# Mutating an antibody Fv against a bacterial DUF2007 domain-containing protein

Target sequence: MDEKLVTISTHGTIMDAEIEKSLLESEGIEGFIRNLFANALYPGLLGEVELQVREEDVEKALVALGR

Starting Fv: VH: EVQLQESGPSLVKPSQTLSLTCSVTGVSISSFEWNWIRKFPGNKFEYMGYINSEGILDYNPSLKSRISFTRDTSKNQFYLKLNSVTTEDTATYYCAISEGGIWGAGTTVTVSS VL: DVVMTQSPVSLPVSLGDQASISCRSSQSLLAKYVGTRLHWFLQKPGQSPKLLIYKVSNRFSGVPDRFSGSGSGTDFTFKISRVEAEDLGVYFCFQGQESPYTFGGGTKLEIK

Folding the sequences together gives this model.
Amino acid sequence: MDEKLVTISTHGTIMDAEIEKSLLESEGIEGFIRNLFANALYPGLLGEVELQVREEDVEKALVALGR
Amino acid sequence: EVQLQESGPSLVKPSQTLSLTCSVTGVSISSFEWNWIRKFPGNKFEYMGYINSEGILDYNPSLKSRISFTRDTSKNQFYLKLNSVTTEDTATYYCAISEGGIWGAGTTVTVSS
Amino acid sequence: DVVMTQSPVSLPVSLGDQASISCRSSQSLLAKYVGTRLHWFLQKPGQSPKLLIYKVSNRFSGVPDRFSGSGSGTDFTFKISRVEAEDLGVYFCFQGQESPYTFGGGTKLEIK
């Protein structure tokens, strides 16, 4: 599916990103995790685990997260 | 330890669909982001797009009307289809992991009558 | 699209020389939530590209410390402190910051 996704937060771990994704989903907002620099491939750096939403959901997502 | 290998036809006629396979070993394709990248004659690279670990697609807009990526996690393979090819699609095609961390060996495709 | 302009196009050197390659982006690669996704690749004749430097300045696994990267915003530099014969080939910068992702035109490092 070709979608415009926008990063709204970054986390050091997948677990932290999944916690925030779950909050969005409890508010009816679909979240997507992108872990481009996974430690298995890029050892020695903390990952930039992104939480993304569809462009049309950015405002709702920021409100849901108290931002 | 991660290895990628492209396979498919070396010659495709204009107006046909180019289909390529990227076979992956050493990791599960469901755990990473995968790219198609091509190199034209003259050392010019073009990033074609990605499919991420959740199956989200991002295609280069210049190709969006003609391109599709799919994957088969049971075979650990990632696929490219490019419709309606012309001689301008002649290139070496590479698959790569996570914005080029590791690249396949590349497969040269010529579009010619 | 972000245009990545590399200079020089060709860089003849003697073994042991320092080499420096510039990459300039047509717009800033700074981003609010992520680091700058500016990478450097080397393609040797008959081989696939290999990642050397990712996110501006990080050496990929197995890359010798004579390779380095620096820069911010629109201006980025790749350096080899002492060129060895195995370093010959074409160097490309790449931005993964703004879709569609784009490559520089390449710099051919060759021995004089």

The site on the DUF2007 domain-containing protein centred on a largely hydrophobic loop bearing Leu36, Phe37, Ala38, Leu41, Tyr42 and Leu45. Around it lay strand residues Leu5, Thr7 to Thr10, Phe32 and Ile33, and the charges of Asp2, Lys21, Arg34, Glu48 and Glu50.

All structures and binding effects here were computed, not measured, and may be mistaken. Numbering is sequential along each chain. Antibody residues are marked heavy or light, and all others belong to the target. Each mutant was built on and compared with the reference, the best design up to that point.

## 1. Heavy E99P + light H39T

Heavy E99P + light H39T was predicted to bind more weakly than the starting Fv. Heavy Glu99 had formed a salt bridge with Arg34 and rested against Leu36, while light His39 had touched Phe37. The mutant could not be placed reliably. Proline removes the charge and constrains the backbone, and threonine is shorter than histidine, so either might have been responsible.

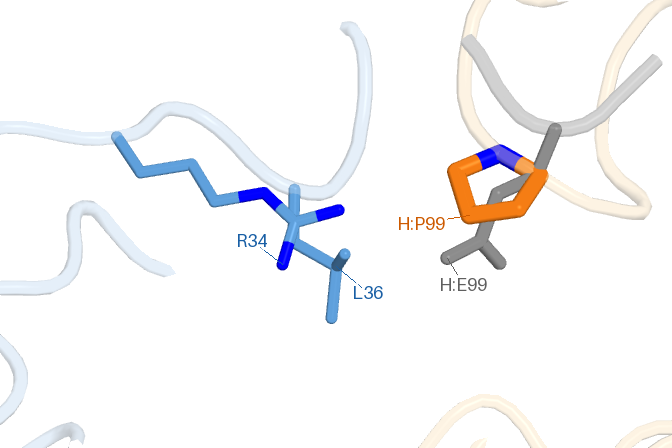
Heavy E99P beside target Arg34 and Leu36, with the old side chain gray, the new one orange and target residues blue. Each close-up shows one of several predicted models, with close polar atoms joined by dashes; the text goes by what most predictions agree on, which may be fewer bonds.

## 2. Heavy I56Y + light R37I

Heavy I56Y + light R37I was predicted to diminish binding. Heavy Ile56 had lain against Leu5 and Phe32. Light Arg37, although near the like charge of Arg34, had paired with Glu48 and Glu50 and contacted Leu36 and Phe37. No trustworthy structure emerged. Isoleucine cannot make those salt bridges, a plausible cost, but the bulkier tyrosine may also have mattered.

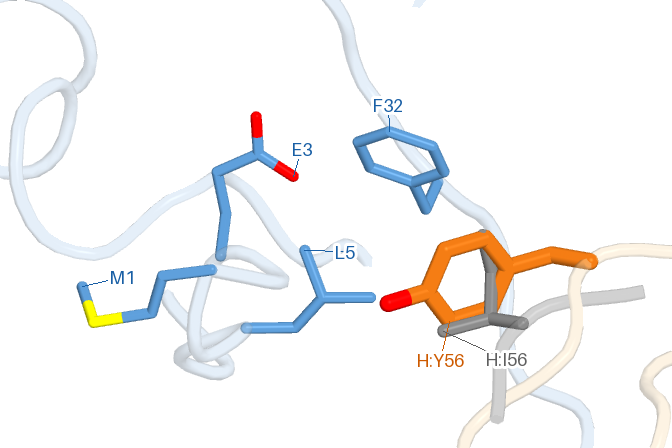
Heavy I56Y with target Met1, Glu3, Leu5 and Phe32.

## 3. Light Y54P

Light Y54P was predicted to bind more tightly and became the reference. The framework tyrosine had packed against Phe37, Tyr42 and Leu45, whereas proline reached only Leu45. The contacts alone did not explain the gain. Perhaps the compact ring left the target's hydrophobic loop more room to settle.

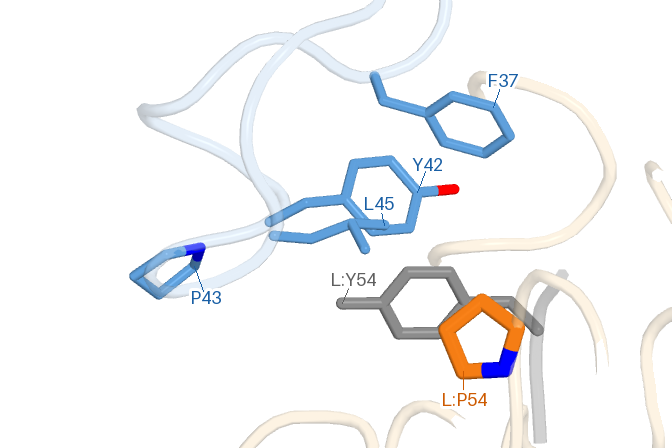
Light Y54P with target Phe37, Tyr42, Pro43 and Leu45.

## 4. Light Y33I + light R37Y

Light Y33I + light R37Y was predicted to be damaging. In CDR-L1, light Ile33 kept contact with Ile8 and Ser9 but lost Thr7 and the backbone hydrogen bond to Thr10. Light Tyr37 still touched Leu36 and Phe37, but replaced the salt bridges to Glu48 and Glu50 with a hydrogen bond to Glu50. A neutral ring probably suited this acidic patch less well, though the two mutations were not separated.

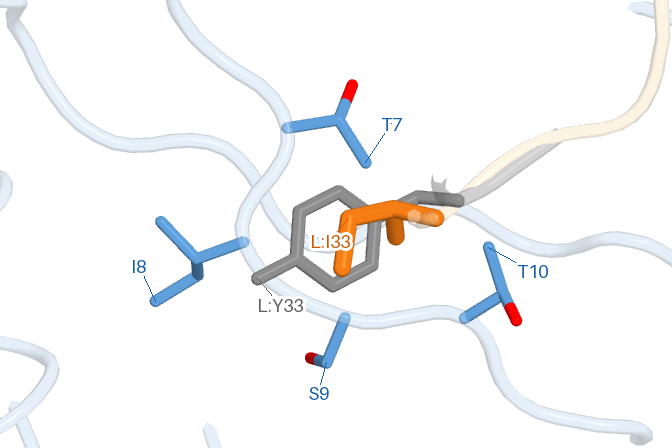
Light Y33I with target Thr7, Ile8, Ser9 and Thr10.

## 5. Heavy S53Y + heavy I102M

With heavy S53Y + heavy I102M, predicted binding was much weaker. Heavy Ser53 had only grazed Ile33, and tyrosine packed against it. Meanwhile heavy Met102 lost the isoleucine's hold on Leu41, and light Tyr33 left Ser9. The added ring may have displaced the interface, or the flexible methionine may have supported CDR-H3 poorly.

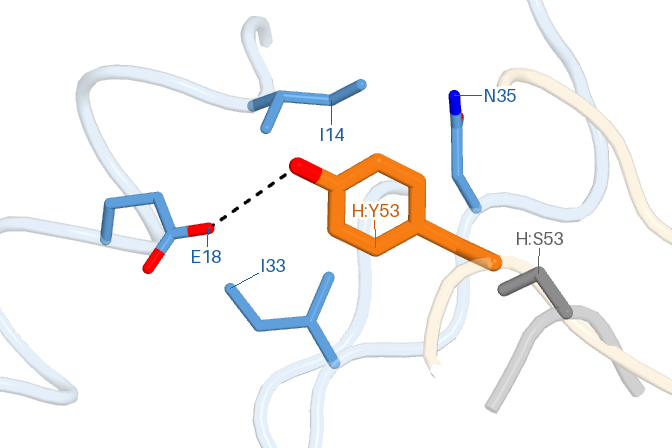
Heavy S53Y with target Ile14, Glu18, Ile33 and Asn35.

## 6. Heavy E54V + light G35K

Heavy E54V + light G35K was predicted to bind more weakly. Heavy Glu54 had paired with Lys21, touched Phe32 and hydrogen-bonded to the Ile33 backbone. Valine, short and nonpolar, merely brushed Phe32. Light Lys35 kept the glycine's backbone bond to Glu48 and added packing there, but light Arg37 lost its salt bridge to that residue. Losses on either chain could have contributed.

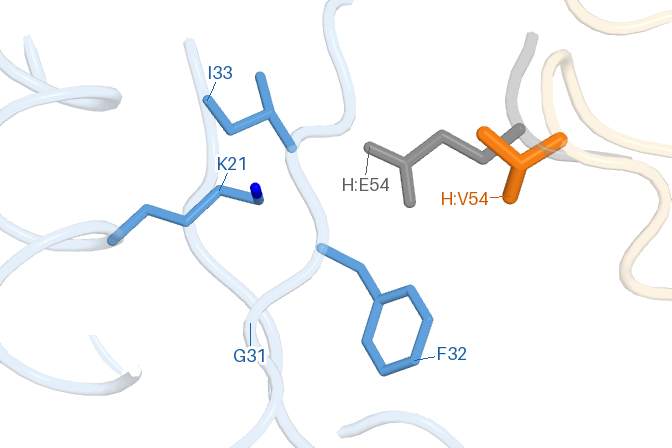
Heavy E54V with target Lys21, Gly31, Phe32 and Ile33.

## 7. Heavy S98K + light Y33N

Heavy S98K + light Y33N was predicted to be severely damaging. Heavy Ser98 had nestled against Leu36 and Tyr42, hydrogen-bonding to both, and light Tyr33 had covered Thr7 to Ser9. The mutant's position on the target was uncertain. A long, charged lysine seemed ill suited to the serine's snug site, and asparagine offered less surface to the strand.

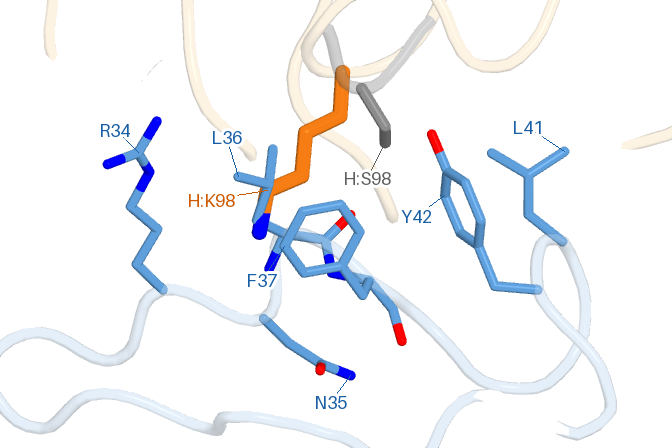
Heavy S98K, laid onto the earlier design's pose, with target Arg34, Asn35, Leu36, Phe37, Leu41 and Tyr42.

## 8. Heavy F32M + heavy S98Y

Heavy F32M + heavy S98Y was predicted to diminish binding sharply. Heavy Met32 touched Leu41 where phenylalanine had touched Ala38. Heavy Tyr98 abandoned Leu36 and Tyr42 for Asn35, bonding to its backbone. Nearby, heavy Glu99 lost Leu36 and heavy Ile102 lost Leu41. This suggested that a large residue had unseated CDR-H3, although the methionine's share was unknown.

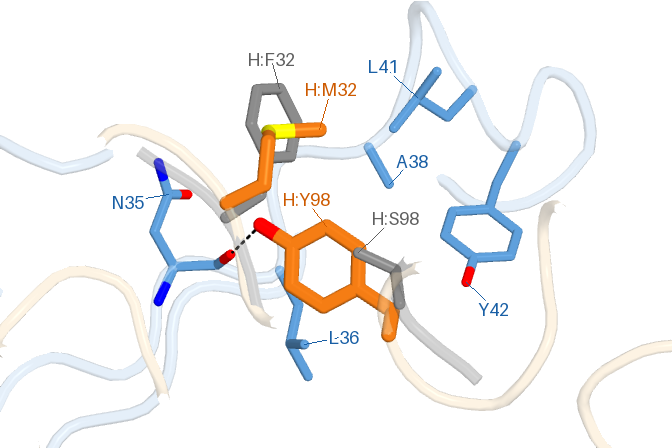
Heavy S98Y and heavy F32M with target Asn35, Leu36, Ala38, Leu41 and Tyr42.

## 9. Heavy E54Y + heavy E99N

Heavy E54Y + heavy E99N was predicted to boost binding, and both mutations were carried forward. Heavy Tyr54 gave up the salt bridge to Lys21 but kept Phe32 and the Ile33 backbone bond, and added packing on Ile33. Heavy Asn99 stayed against Leu36 without pairing with Arg34. Neither salt bridge therefore appeared essential. Tyrosine's mix of ring and hydroxyl may have suited the strand, but the credit could not be divided.

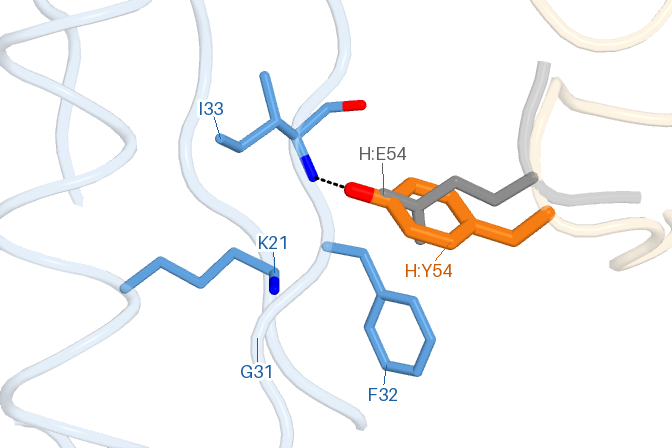
Heavy E54Y with target Lys21, Gly31, Phe32 and Ile33.

## 10. Heavy I56L

Heavy I56L was predicted to be tolerated, with essentially no change in binding. Leucine met Leu5 and Phe32 just as isoleucine had, suggesting that this hydrophobic patch accepted either shape. Elsewhere, heavy Phe32 replaced heavy Ile102 against Leu41. The reference kept isoleucine.

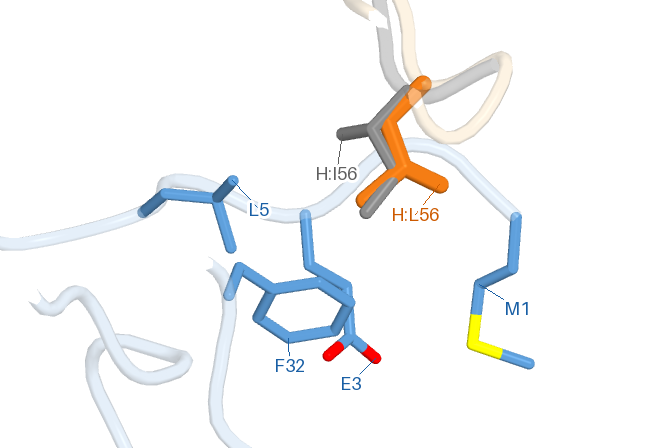
Heavy I56L with target Met1, Glu3, Leu5 and Phe32.

## 11. Heavy N52Y + heavy N99E

Heavy N52Y + heavy N99E was predicted to bind far more weakly. Heavy Glu99 restored the Arg34 salt bridge. Heavy Tyr52, replacing an asparagine that scarcely reached Leu5, packed on Ile33 and Arg34 and bonded to the backbone of Ile33 and Asn35. However, heavy Tyr54 lost both its packing and its bond with Ile33. The two tyrosines may have competed for one spot, though a cost from the glutamate was not excluded.

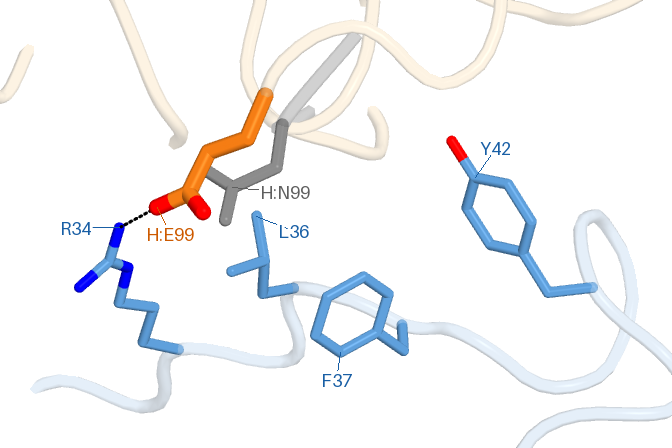
Heavy N99E with target Arg34, Leu36, Phe37 and Tyr42.

## 12. Heavy S98F + light G35N

For heavy S98F + light G35N, the predicted loss of binding was large. Heavy Phe98 reached Phe37, Ala38, Tyr42 and Leu45 but gave up the serine's contacts with Leu36. Heavy Ile97 and heavy Ile102 lost Leu41, and heavy Gly101 lost its backbone bond to Tyr42. Light Asn35 added packing and a hydrogen bond with Glu48. Bulk at heavy position 98 again seemed to disrupt CDR-H3, although it was never tested alone.

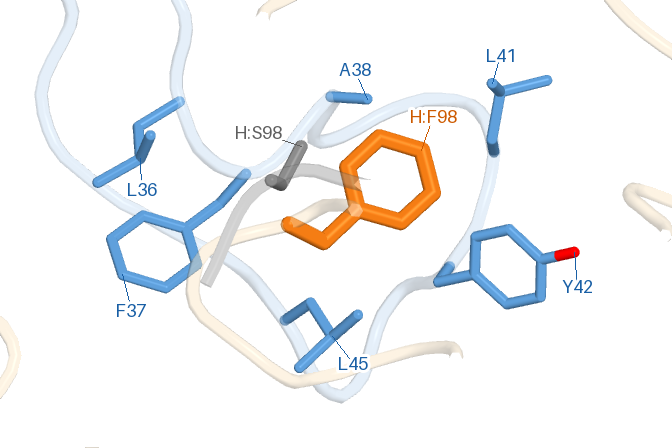
Heavy S98F with target Leu36, Phe37, Ala38, Leu41, Tyr42 and Leu45.

## 13. Heavy I97V + heavy G101A

Heavy I97V + heavy G101A was predicted to be advantageous and became the reference. Heavy Val97 retained Leu41, and heavy Ala101 packed on Tyr42 in place of the glycine's backbone bond. Heavy Ser98 regained its backbone bond to Tyr42 while losing the bond to Leu36. Heavy Phe32 gained Ala38 and Leu41, which heavy Ile102 released. Together, one methyl removed and another added apparently improved the fit around the target loop.

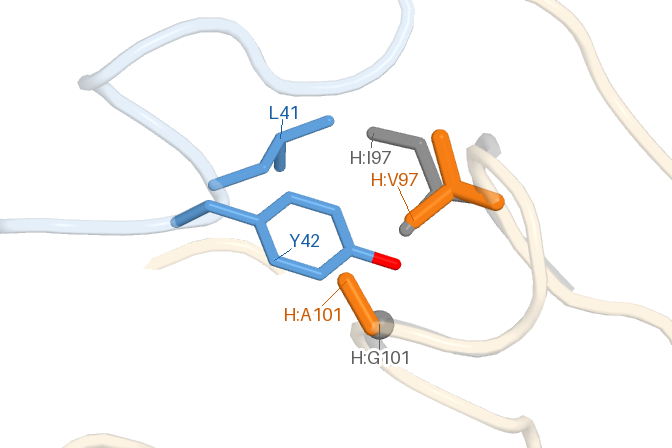
Heavy G101A and heavy I97V with target Leu41 and Tyr42.

## 14. Light F60G

Light F60G left predicted binding about the same and was not kept. The phenylalanine had lain against Tyr42, and glycine made no lasting contact. Heavy Ala101 picked up Leu41. Either this compensated, or the ring had contributed little beside the other residues surrounding Tyr42.

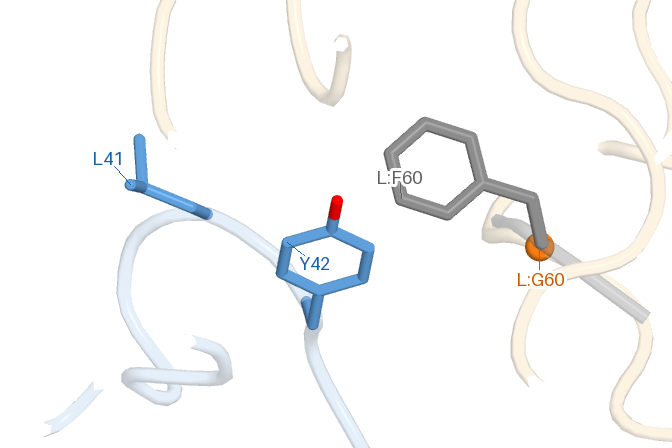
Light F60G with target Leu41 and Tyr42.

## 15. Heavy E33D + light P54Y

Heavy E33D + light P54Y was predicted to diminish binding. Heavy Asp33, though shorter, preserved the Arg34 salt bridge and Leu36 contact. Light Tyr54 traded the proline's contact with Tyr42 for Phe37, Leu45 and a bond to the Leu46 backbone. Heavy Ser98 and heavy Ala101 also lost Tyr42, which made the returning tyrosine the likelier cause.

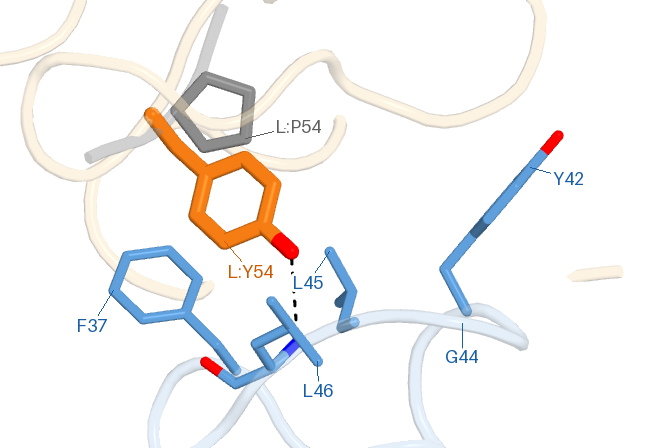
Light P54Y with target Phe37, Tyr42, Gly44, Leu45 and Leu46.

## 16. Heavy Y59R + light P54Y

Heavy Y59R + light P54Y was predicted to be neutral, so the reference stood. Heavy Tyr59 had hardly reached Asp2, whereas arginine formed a salt bridge with it. Light Tyr54 contacted Phe37 and Leu45 while keeping Tyr42. The new charge pair may have offset a cost from the tyrosine.

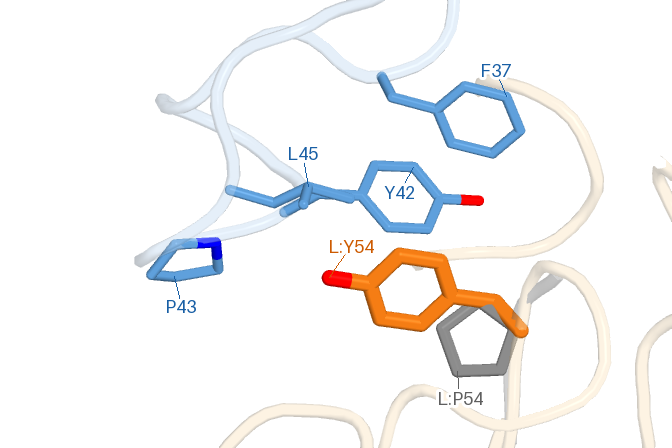
Light P54Y with target Phe37, Tyr42, Pro43 and Leu45.

## 17. Light P54Y

Light P54Y alone was predicted to bind more weakly. As in mutant 15, the tyrosine met Phe37, Leu45 and the Leu46 backbone, while Tyr42 lost light position 54, heavy Ser98 and heavy Ala101. The reversion was thus sufficient for a predicted loss without heavy E33D. The comparison also suggested that heavy Y59R had compensated in mutant 16.

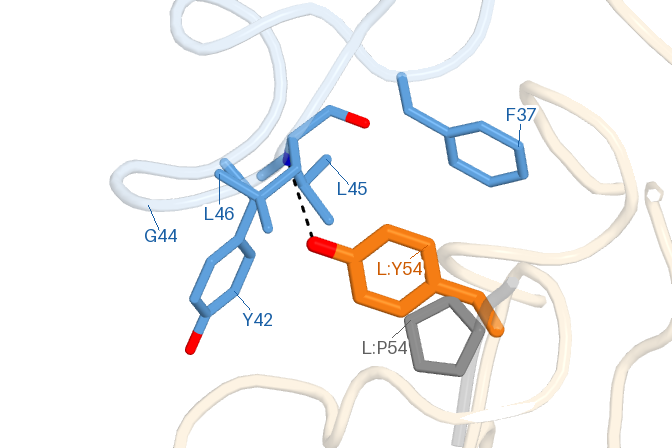
Light P54Y with target Phe37, Tyr42, Gly44, Leu45 and Leu46.

## The final design

Mutant 13 was the best overall, carrying heavy E54Y + I97V + E99N + G101A and light Y54P. It was predicted to bind far more tightly than the starting Fv, with a confidently modelled interface.

Final Fv: VH: EVQLQESGPSLVKPSQTLSLTCSVTGVSISSFEWNWIRKFPGNKFEYMGYINSYGILDYNPSLKSRISFTRDTSKNQFYLKLNSVTTEDTATYYCAVSNGAIWGAGTTVTVSS VL: DVVMTQSPVSLPVSLGDQASISCRSSQSLLAKYVGTRLHWFLQKPGQSPKLLIPKVSNRFSGVPDRFSGSGSGTDFTFKISRVEAEDLGVYFCFQGQESPYTFGGGTKLEIK

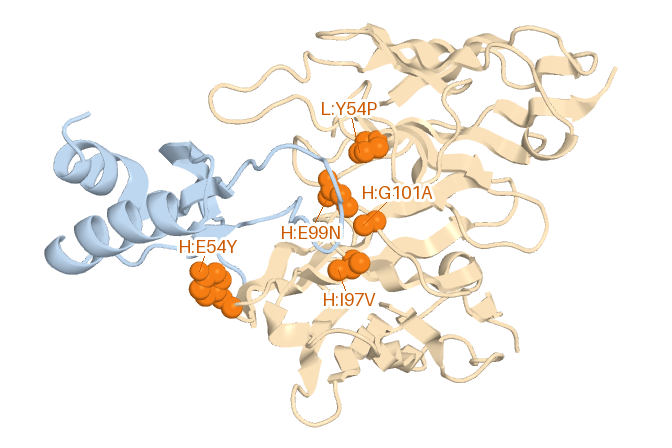
The whole final complex, with the target pale blue, the binder pale orange and side chains that differ from the start as orange spheres.

## What the predictions favored

Against the target loop from Leu36 to Leu45, the predictions favored compact residues: heavy Val97, Ser98, Asn99 and Ala101, and light Pro54. Proline over tyrosine there was the only improvement shown directly by a single mutation. Heavy Phe32 covered Ala38 and Leu41, while the ring of light Phe60 appeared dispensable.

On the strands, the favored design placed heavy Tyr54 against Phe32 and Ile33, with a bond to the target backbone, and light Tyr33 along Thr7 to Thr10. Either isoleucine or leucine at heavy 56 suited Leu5 and Phe32.

The retained charges were light Arg37 facing Glu48 and Glu50, light Lys55 facing Glu48, heavy Glu33 facing Arg34 and heavy Lys64 facing Asp2. Arginine at heavy 59 looked promising, but was never tried alongside light Pro54.

The predictions disfavored mutants with bulk at heavy 52, 53 or 98, or without light Tyr33 or light Arg37, though all of these were paired mutations. Overall, they favored a close fit around Leu41 and Tyr42 over larger side chains that gained contacts at their neighbours' expense.